User: The target is a predicted O-linked N-acetylglucosamine transferase of the SPINDLY family, from Pseudomonadota.

Target sequence: MYDSTKKQCVPEKTSQLSDEDKTRYAYHLAKKGEYQAALDLLNTLKNGDTAEAWNYRGYATRKLGRTDEGIGYYQRSIALDPTYAKVREYLGEAWLAKGRPDLAKEQLKTIATLCGHSCEEYRDLQAAIDGHPES

Starting minibinder: MELTENHEMLAFIIYKEKGEAFIEKYAADLKALGISKEQARAGFSKMYEDNEPEILKGFAKFLEALQ

Predicted complex (target, then binder):
Amino acid sequence: MYDSTKKQCVPEKTSQLSDEDKTRYAYHLAKKGEYQAALDLLNTLKNGDTAEAWNYRGYATRKLGRTDEGIGYYQRSIALDPTYAKVREYLGEAWLAKGRPDLAKEQLKTIATLCGHSCEEYRDLQAAIDGHPES
Amino acid sequence: MELTENHEMLAFIIYKEKGEAFIEKYAADLKALGISKEQARAGFSKMYEDNEPEILKGFAKFLEALQ
């Protein structure tokens, strides 16, 4: 029954560009400054209603200068995954840009309960709060 | 060969899959060196970011070798 020259593989994950793959590439584009390209790619997701996709949409939108719109996307991300520390860091930074360090500090407090004071998200938001001239 | 945006996305995804395969193949060795899988993933990501032009040049040559 077994043909050694033609193997019948157990079903395995076939190589296919998934929403997860596209979402990760969109973040790569955004981090290198290609914000609109990241948004365009995120718009092609089959199921883009995920915490990561909304976070990255918020990140790119905010970096394009549309801060209120970006905050809304971050809040959608949080609604889908309330334990997502990275989006809370970004939301905190967005609140600082809006002159709301009180709201940024609330995100910092929540981040502390999620990953403590030594995680990257806590340290980055704390540094942003400390360096923000509430001018 | 000039890469399209889809070629560049494919190169990125292939690189990430190879990194995951490396991490799984050498998980015990990485653990013995005190390197977590998360640290290894971050390292692969940084390597791609730092070397993307050279990686894409290699990918273009690979595609040219196919035809």

Expert: Every structure and outcome here reflects a computed view of the interface, not a laboratory measurement.

User: The first substitution is binder Lys16 to Tyr, in helix 1, where the lysine has no lasting contact with the target. I claim this mutant is predicted to bind better than the start. Agree or disagree?

Expert: Agree, it is predicted to bind better and becomes the reference, the design that further substitutions build on. The binder shifts, and Tyr16 lies against target Arg24 and hydrogen-bonds to it. An aromatic ring with a hydroxyl probably suits arginine better than another positive charge does.

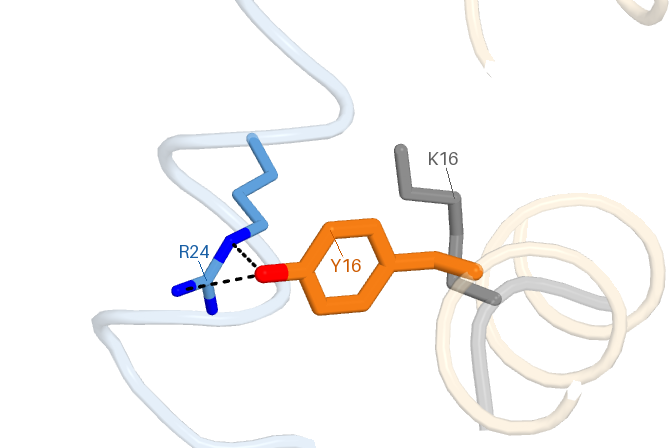
Binder Lys16 to Tyr beside target Arg24, with the old side chain gray, the new one orange and the target blue. These views use one predicted model apiece and draw its polar contacts as dashes; the discussion ignores those that don't recur across predictions.

User: Binder Glu52, in helix 2, touches and hydrogen-bonds to target His28 and forms a salt bridge with target Lys32. I need predicted binding at least as good as the reference's. Does Glu52 to Pro clear that bar?

Expert: No, it falls far short, with no reliable placement on the target. Proline cannot reproduce the carboxylate's polar interactions and, lacking a backbone NH, may also distort the helix.

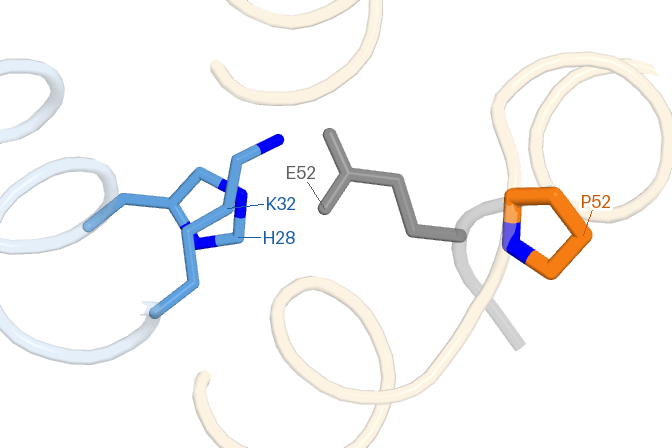
Binder Glu52 to Pro, overlaid on the reference pose, with target His28 and Lys32.

User: Binder Tyr48, also in helix 2, rests against target His28. I'm deciding whether to order Tyr48 to Trp. Is it expected to bind better or worse?

Expert: Much worse; the prediction no longer settles on a trustworthy complex. Tryptophan is still aromatic, but its larger double ring may not fit the space beside the histidine.

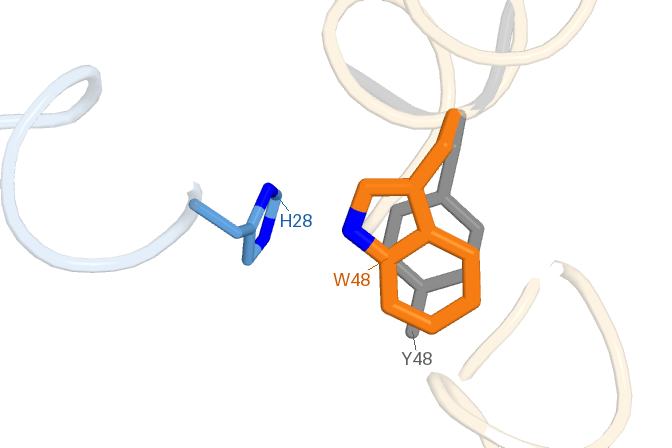
Binder Tyr48 to Trp, overlaid on the reference pose, with target His28.

User: Binder Glu17, in helix 1, sits near target Asp21, which is also negative. How does Glu17 to Lys fare against the reference?

Expert: It fares better in the prediction and becomes the reference, retaining Tyr16. The pose adjusts, and Lys17 forms a salt bridge with target Asp21. The likely benefit is that reversing the charge turns repulsion into attraction.

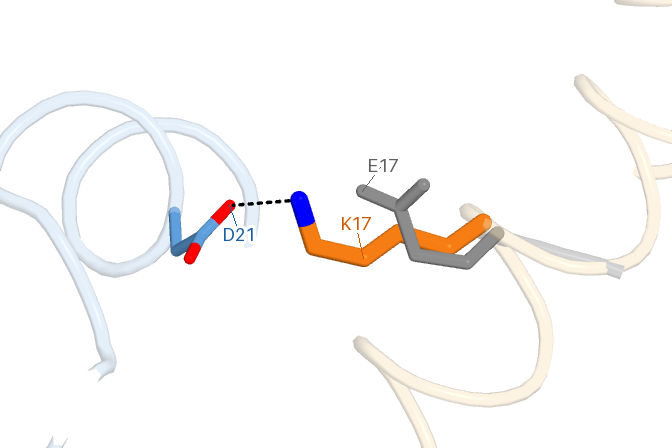
Binder Glu17 to Lys beside target Asp21, with the old binder overlaid on the new pose.

User: Binder Met9, in helix 1, nestles among target Leu17, Tyr25 and Leu41. My claim is that Met9 to Leu improves predicted binding. Agree or disagree?

Expert: Disagree; predicted binding is far worse, and the binder's position becomes uncertain. Both residues are hydrophobic, so shape probably matters: shorter, branched leucine may be unable to follow methionine's flexible path between these side chains.

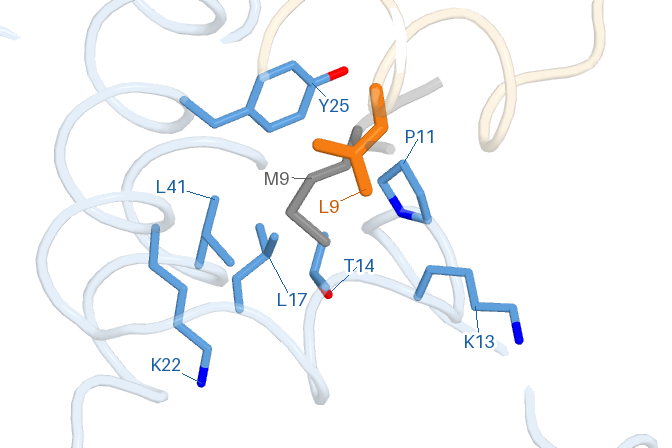
Binder Met9 to Leu, with surrounding target residues including Leu17, Tyr25 and Leu41.

User: Binder Ile13, one helical turn along, touches target Leu17 and Asp21. Does Ile13 to Leu at least match the reference?

Expert: No, its predicted binding falls short. Leu13 touches the same residues, but binder Glu5 loses its hydrogen bond and packing with target Tyr25. Moving the side-chain branch away from the backbone may subtly alter how the helix fits.

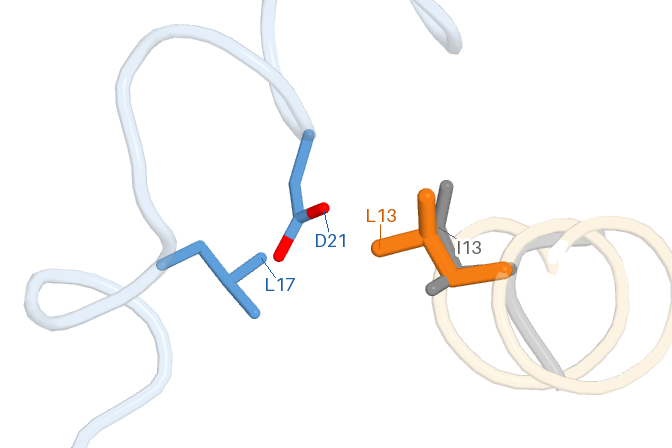
Binder Ile13 to Leu, with target Leu17 and Asp21.

User: In the reference, binder Glu5 in helix 1 still leans on target Tyr25 and hydrogen-bonds to it. If I order Glu5 to Phe, should I expect better or worse binding?

Expert: Better; predicted binding improves, and Phe5 joins Tyr16 and Lys17 in the reference. The binder repositions, with the ring against target Cys9, Tyr25 and Leu29. Covering this largely hydrophobic patch seems to outweigh the lost hydrogen bond.

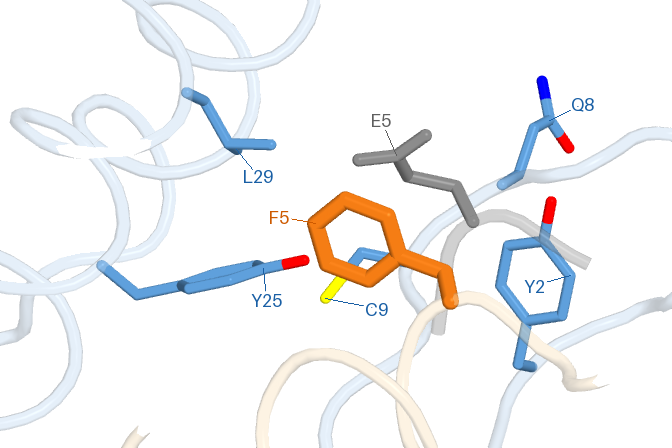
Binder Glu5 to Phe, with target residues including Cys9, Tyr25 and Leu29.

User: With binder Phe5 now against target Cys9, Tyr25 and Leu29, could you describe how Phe5 to Ile fares?

Expert: It fares far worse in the prediction. In an altered pose, Ile5 touches target Glu12 and Leu17, and its backbone hydrogen-bonds to that of Glu12. Binder Glu2 and Met9 gain contacts with target Lys13 and Thr14, respectively, and binder Tyr16 hydrogen-bonds to target Glu20. These additions apparently cannot replace a flat ring on the original patch.

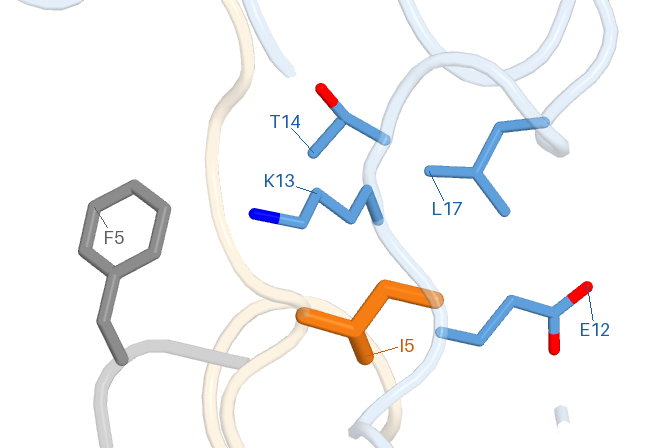
Binder Phe5 to Ile near target Glu12, Lys13, Thr14 and Leu17, with the old binder overlaid on the new pose.

User: Binder Phe5 to Leu replaces the same ring. I claim this mutant beats the reference in predicted binding. Agree or disagree?

Expert: Disagree; it is predicted to bind far worse. The binder moves, Leu5 keeps only target Tyr25 among the ring's partners, and binder Ile13 loses target Leu17. Leucine probably lacks the breadth to span the patch.

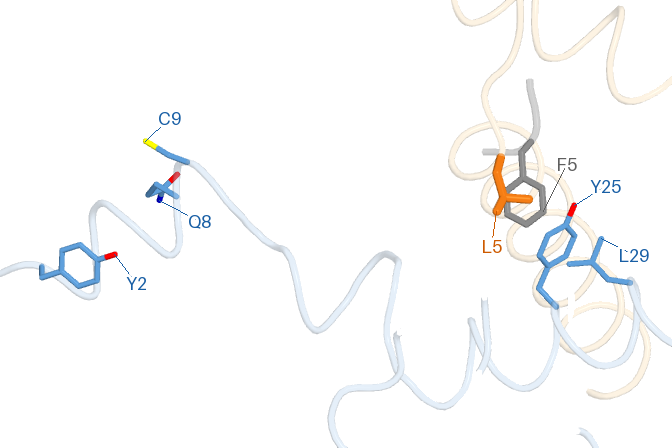
Binder Phe5 to Leu, with target residues including Cys9, Tyr25 and Leu29.

User: Binder Phe5 to Tyr adds a hydroxyl to that ring. I need something no weaker than the reference in the prediction. Does it qualify?

Expert: No, it falls short, though by less than isoleucine or leucine. Tyr5 keeps target Tyr25 but loses Cys9 and Leu29. The ring may preserve part of the fit, while the polar hydroxyl is awkward to accommodate. Phe5 stays.

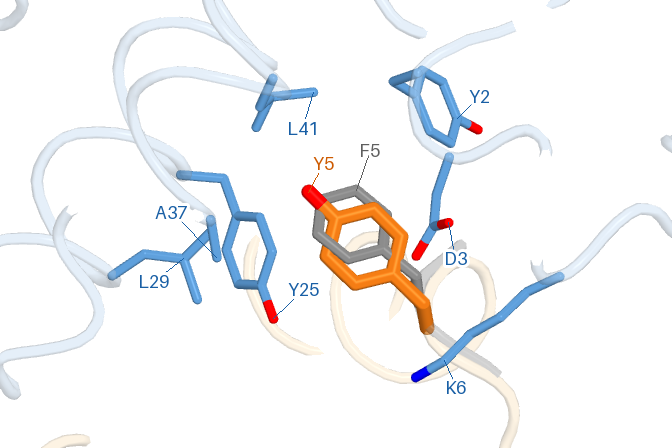
Binder Phe5 to Tyr, with target residues including Tyr25, Leu29 and Leu41.

User: Binder Glu2 lies in a loop and makes no persistent target contact. I'm considering ordering Glu2 to Asp. Is it better or worse?

Expert: Worse; predicted binding drops sharply. Asp2 has no lasting partner either, but the pose changes and binder Phe5 loses target Tyr25 and Leu29. That loss may account for the drop, although the contacts don't explain why shortening residue 2 causes it.

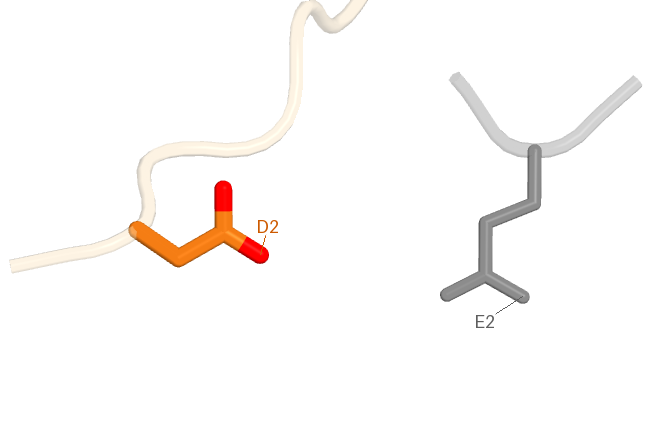
Binder Glu2 to Asp, with the old binder overlaid on the new pose and no target residue close enough to draw.

User: Binder Asn6, in helix 1, only grazes target Val10. Briefly, how does Asn6 to Glu fare?

Expert: About equally in the prediction, so the reference keeps Asn6. Glu6 finds no regular partner on the target, suggesting that the original glancing contact contributes little.

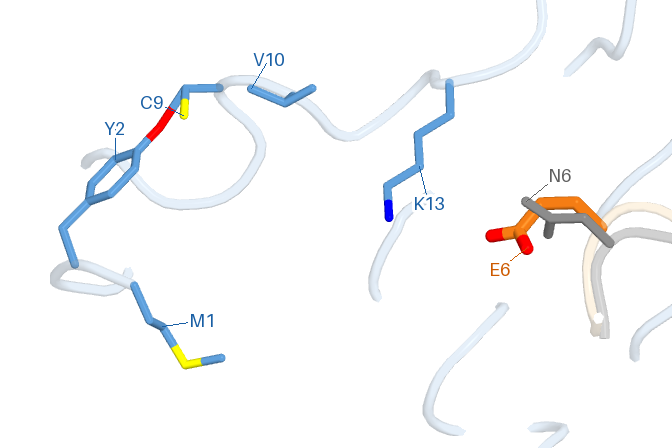
Binder Asn6 to Glu, with target residues including Cys9, Val10 and Lys13.

User: Binder Phe12, in helix 1, sits against target Arg24, Tyr25 and His28. I claim Phe12 to Ser gives better predicted binding. Agree or disagree?

Expert: Disagree; it is predicted to bind far worse, and no dependable bound arrangement emerges. Small, polar serine probably leaves a gap at the center of the interface, where the ring covers neighboring turns of a target helix.

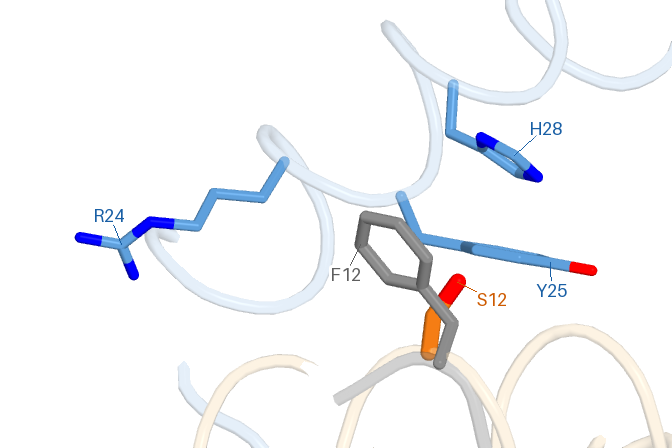
Binder Phe12 to Ser, overlaid on the reference pose, with target Arg24, Tyr25 and His28.

User: Back to binder Met9, which contacts target Leu17, Tyr25 and Leu41. Does Met9 to Trp meet the bar set by the reference?

Expert: No, modelled binding falls far below it. Trp9 retains target Leu17 and Tyr25 but misses Leu41, and as the binder shifts, its Phe5 leaves target Tyr25 and Leu29. Together with the leucine mutant, this suggests that the site needs a slender, flexible chain.

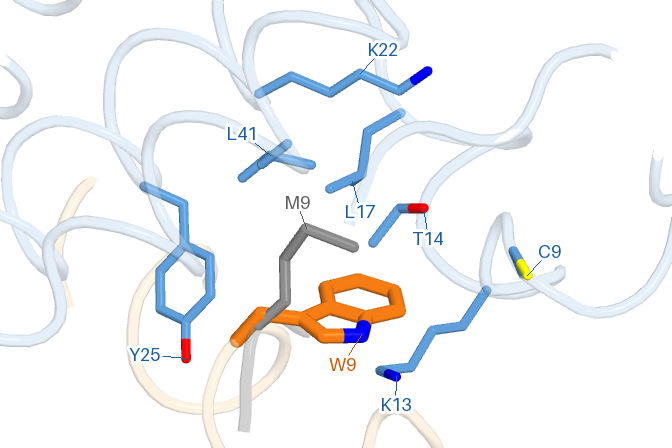
Binder Met9 to Trp, with target residues including Leu17, Tyr25 and Leu41.

User: Binder Ile13 lies against target Leu17 and Asp21. Before I order Ile13 to Thr, is it expected to bind better or worse?

Expert: Better; predicted binding improves, and Thr13 enters the reference. Its partners are unchanged, so contacts alone don't explain the gain. Threonine branches at the beta carbon, as isoleucine does and leucine does not, and may preserve that fit while offering a more polar surface beside target Asp21.

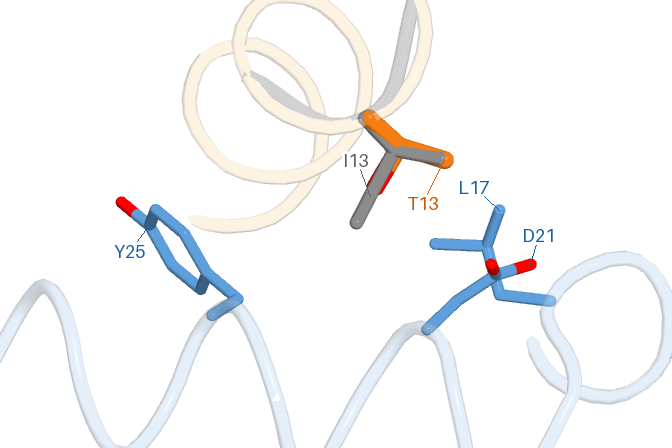
Binder Ile13 to Thr, with target Leu17, Asp21 and Tyr25.

User: Binder Glu8, in helix 1, just brushes target Tyr25. How does Glu8 to Lys compare with the reference?

Expert: It fares about equally in the prediction and is not carried forward. Lys8 still only skims that tyrosine. The pose shifts and binder Glu49 gains a salt bridge with target Lys31, perhaps too exposed to water to add much.

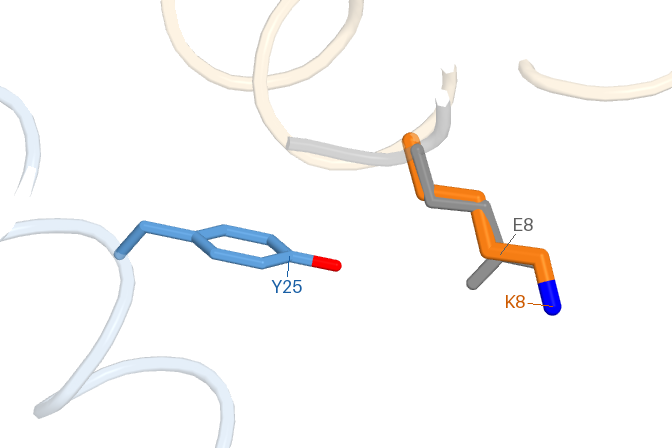
Binder Glu8 to Lys, with target Tyr25.

User: Binder Glu49, in helix 2, has marginal contact with target His28. I claim Glu49 to Asp is the better predicted binder. Agree or disagree?

Expert: Disagree; predicted binding is about equal, so Glu49 stays. Asp49 hydrogen-bonds to target His28, but that bond may merely repay the cost of displacing water from these polar groups.

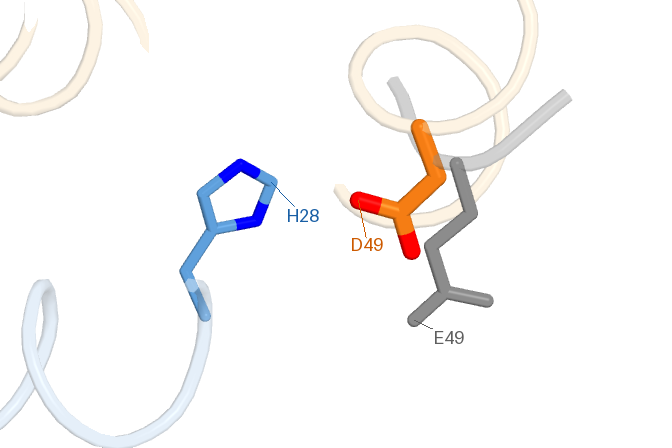
Binder Glu49 to Asp, with target His28.

User: Binder Gly19, in helix 1, has no sustained contact with the target. Is Gly19 to Ser at least as good as the reference?

Expert: Yes, it roughly matches it in predicted binding, and the reference is unchanged. Ser19 also stays clear of the target, which is probably why adding a small side chain matters little.

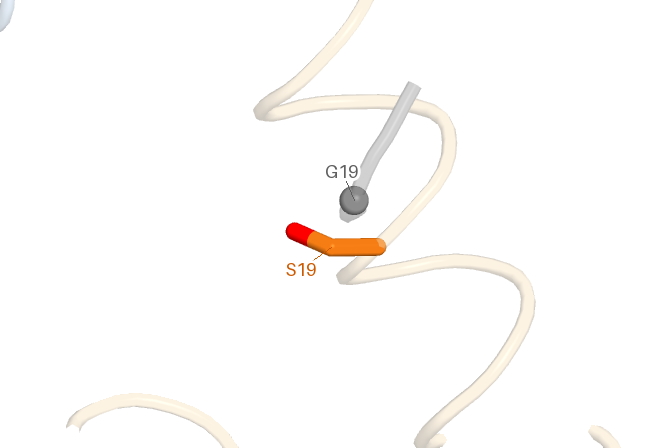
Binder Gly19 to Ser, with no target residue near enough to draw.

User: Which design ranks best overall, and what does this target want from a binder?

Expert: The best combines Glu5 to Phe, Ile13 to Thr, Lys16 to Tyr and Glu17 to Lys. It is predicted to bind far better than the start, with a confidently modelled interface.

Final sequence: MELTFNHEMLAFTIYYKKGEAFIEKYAADLKALGISKEQARAGFSKMYEDNEPEILKGFAKFLEALQ

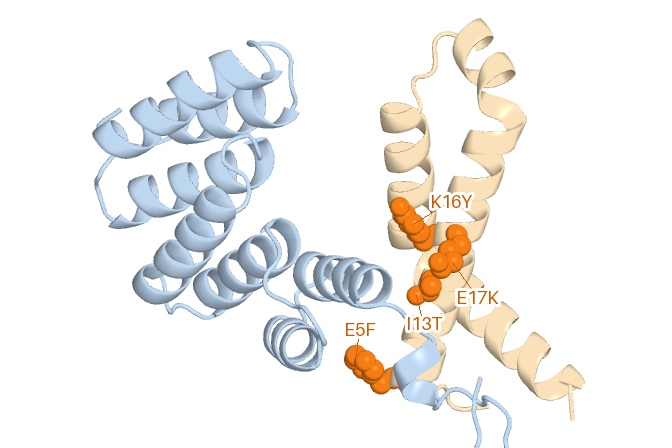
The whole final complex, with the target pale blue, the binder pale orange and side chains that differ from the start as orange spheres.

The predictions favor a hydrophobic stripe along binder helix 1, centered on target Tyr25. Binder Phe5 supplies a nonpolar ring, which in the final complex meets target Tyr25, Leu29 and Leu41. Binder Met9 fits a flexible chain among target Leu17, Tyr25 and Leu41, while binder Phe12 covers target Arg24, Tyr25 and His28.

Around that stripe, they favor complementary polar chemistry: small, beta-branched Thr13 beside target Leu17 and Asp21, aromatic Tyr16 against target Arg24, and positive Lys17 opposite target Asp21. From binder helix 2, Tyr48 rests on target His28, and acidic Glu52 engages target His28 and Lys32.

They disfavor isoleucine, leucine or tyrosine in place of binder Phe5, branching or bulk at 9, serine at 12, leucine at 13, negative charge at 17, tryptophan at 48 and proline at 52. The substitutions at peripheral positions 6, 8, 19 and 49 make little difference, but binder Glu2 is best retained even without a steady target contact.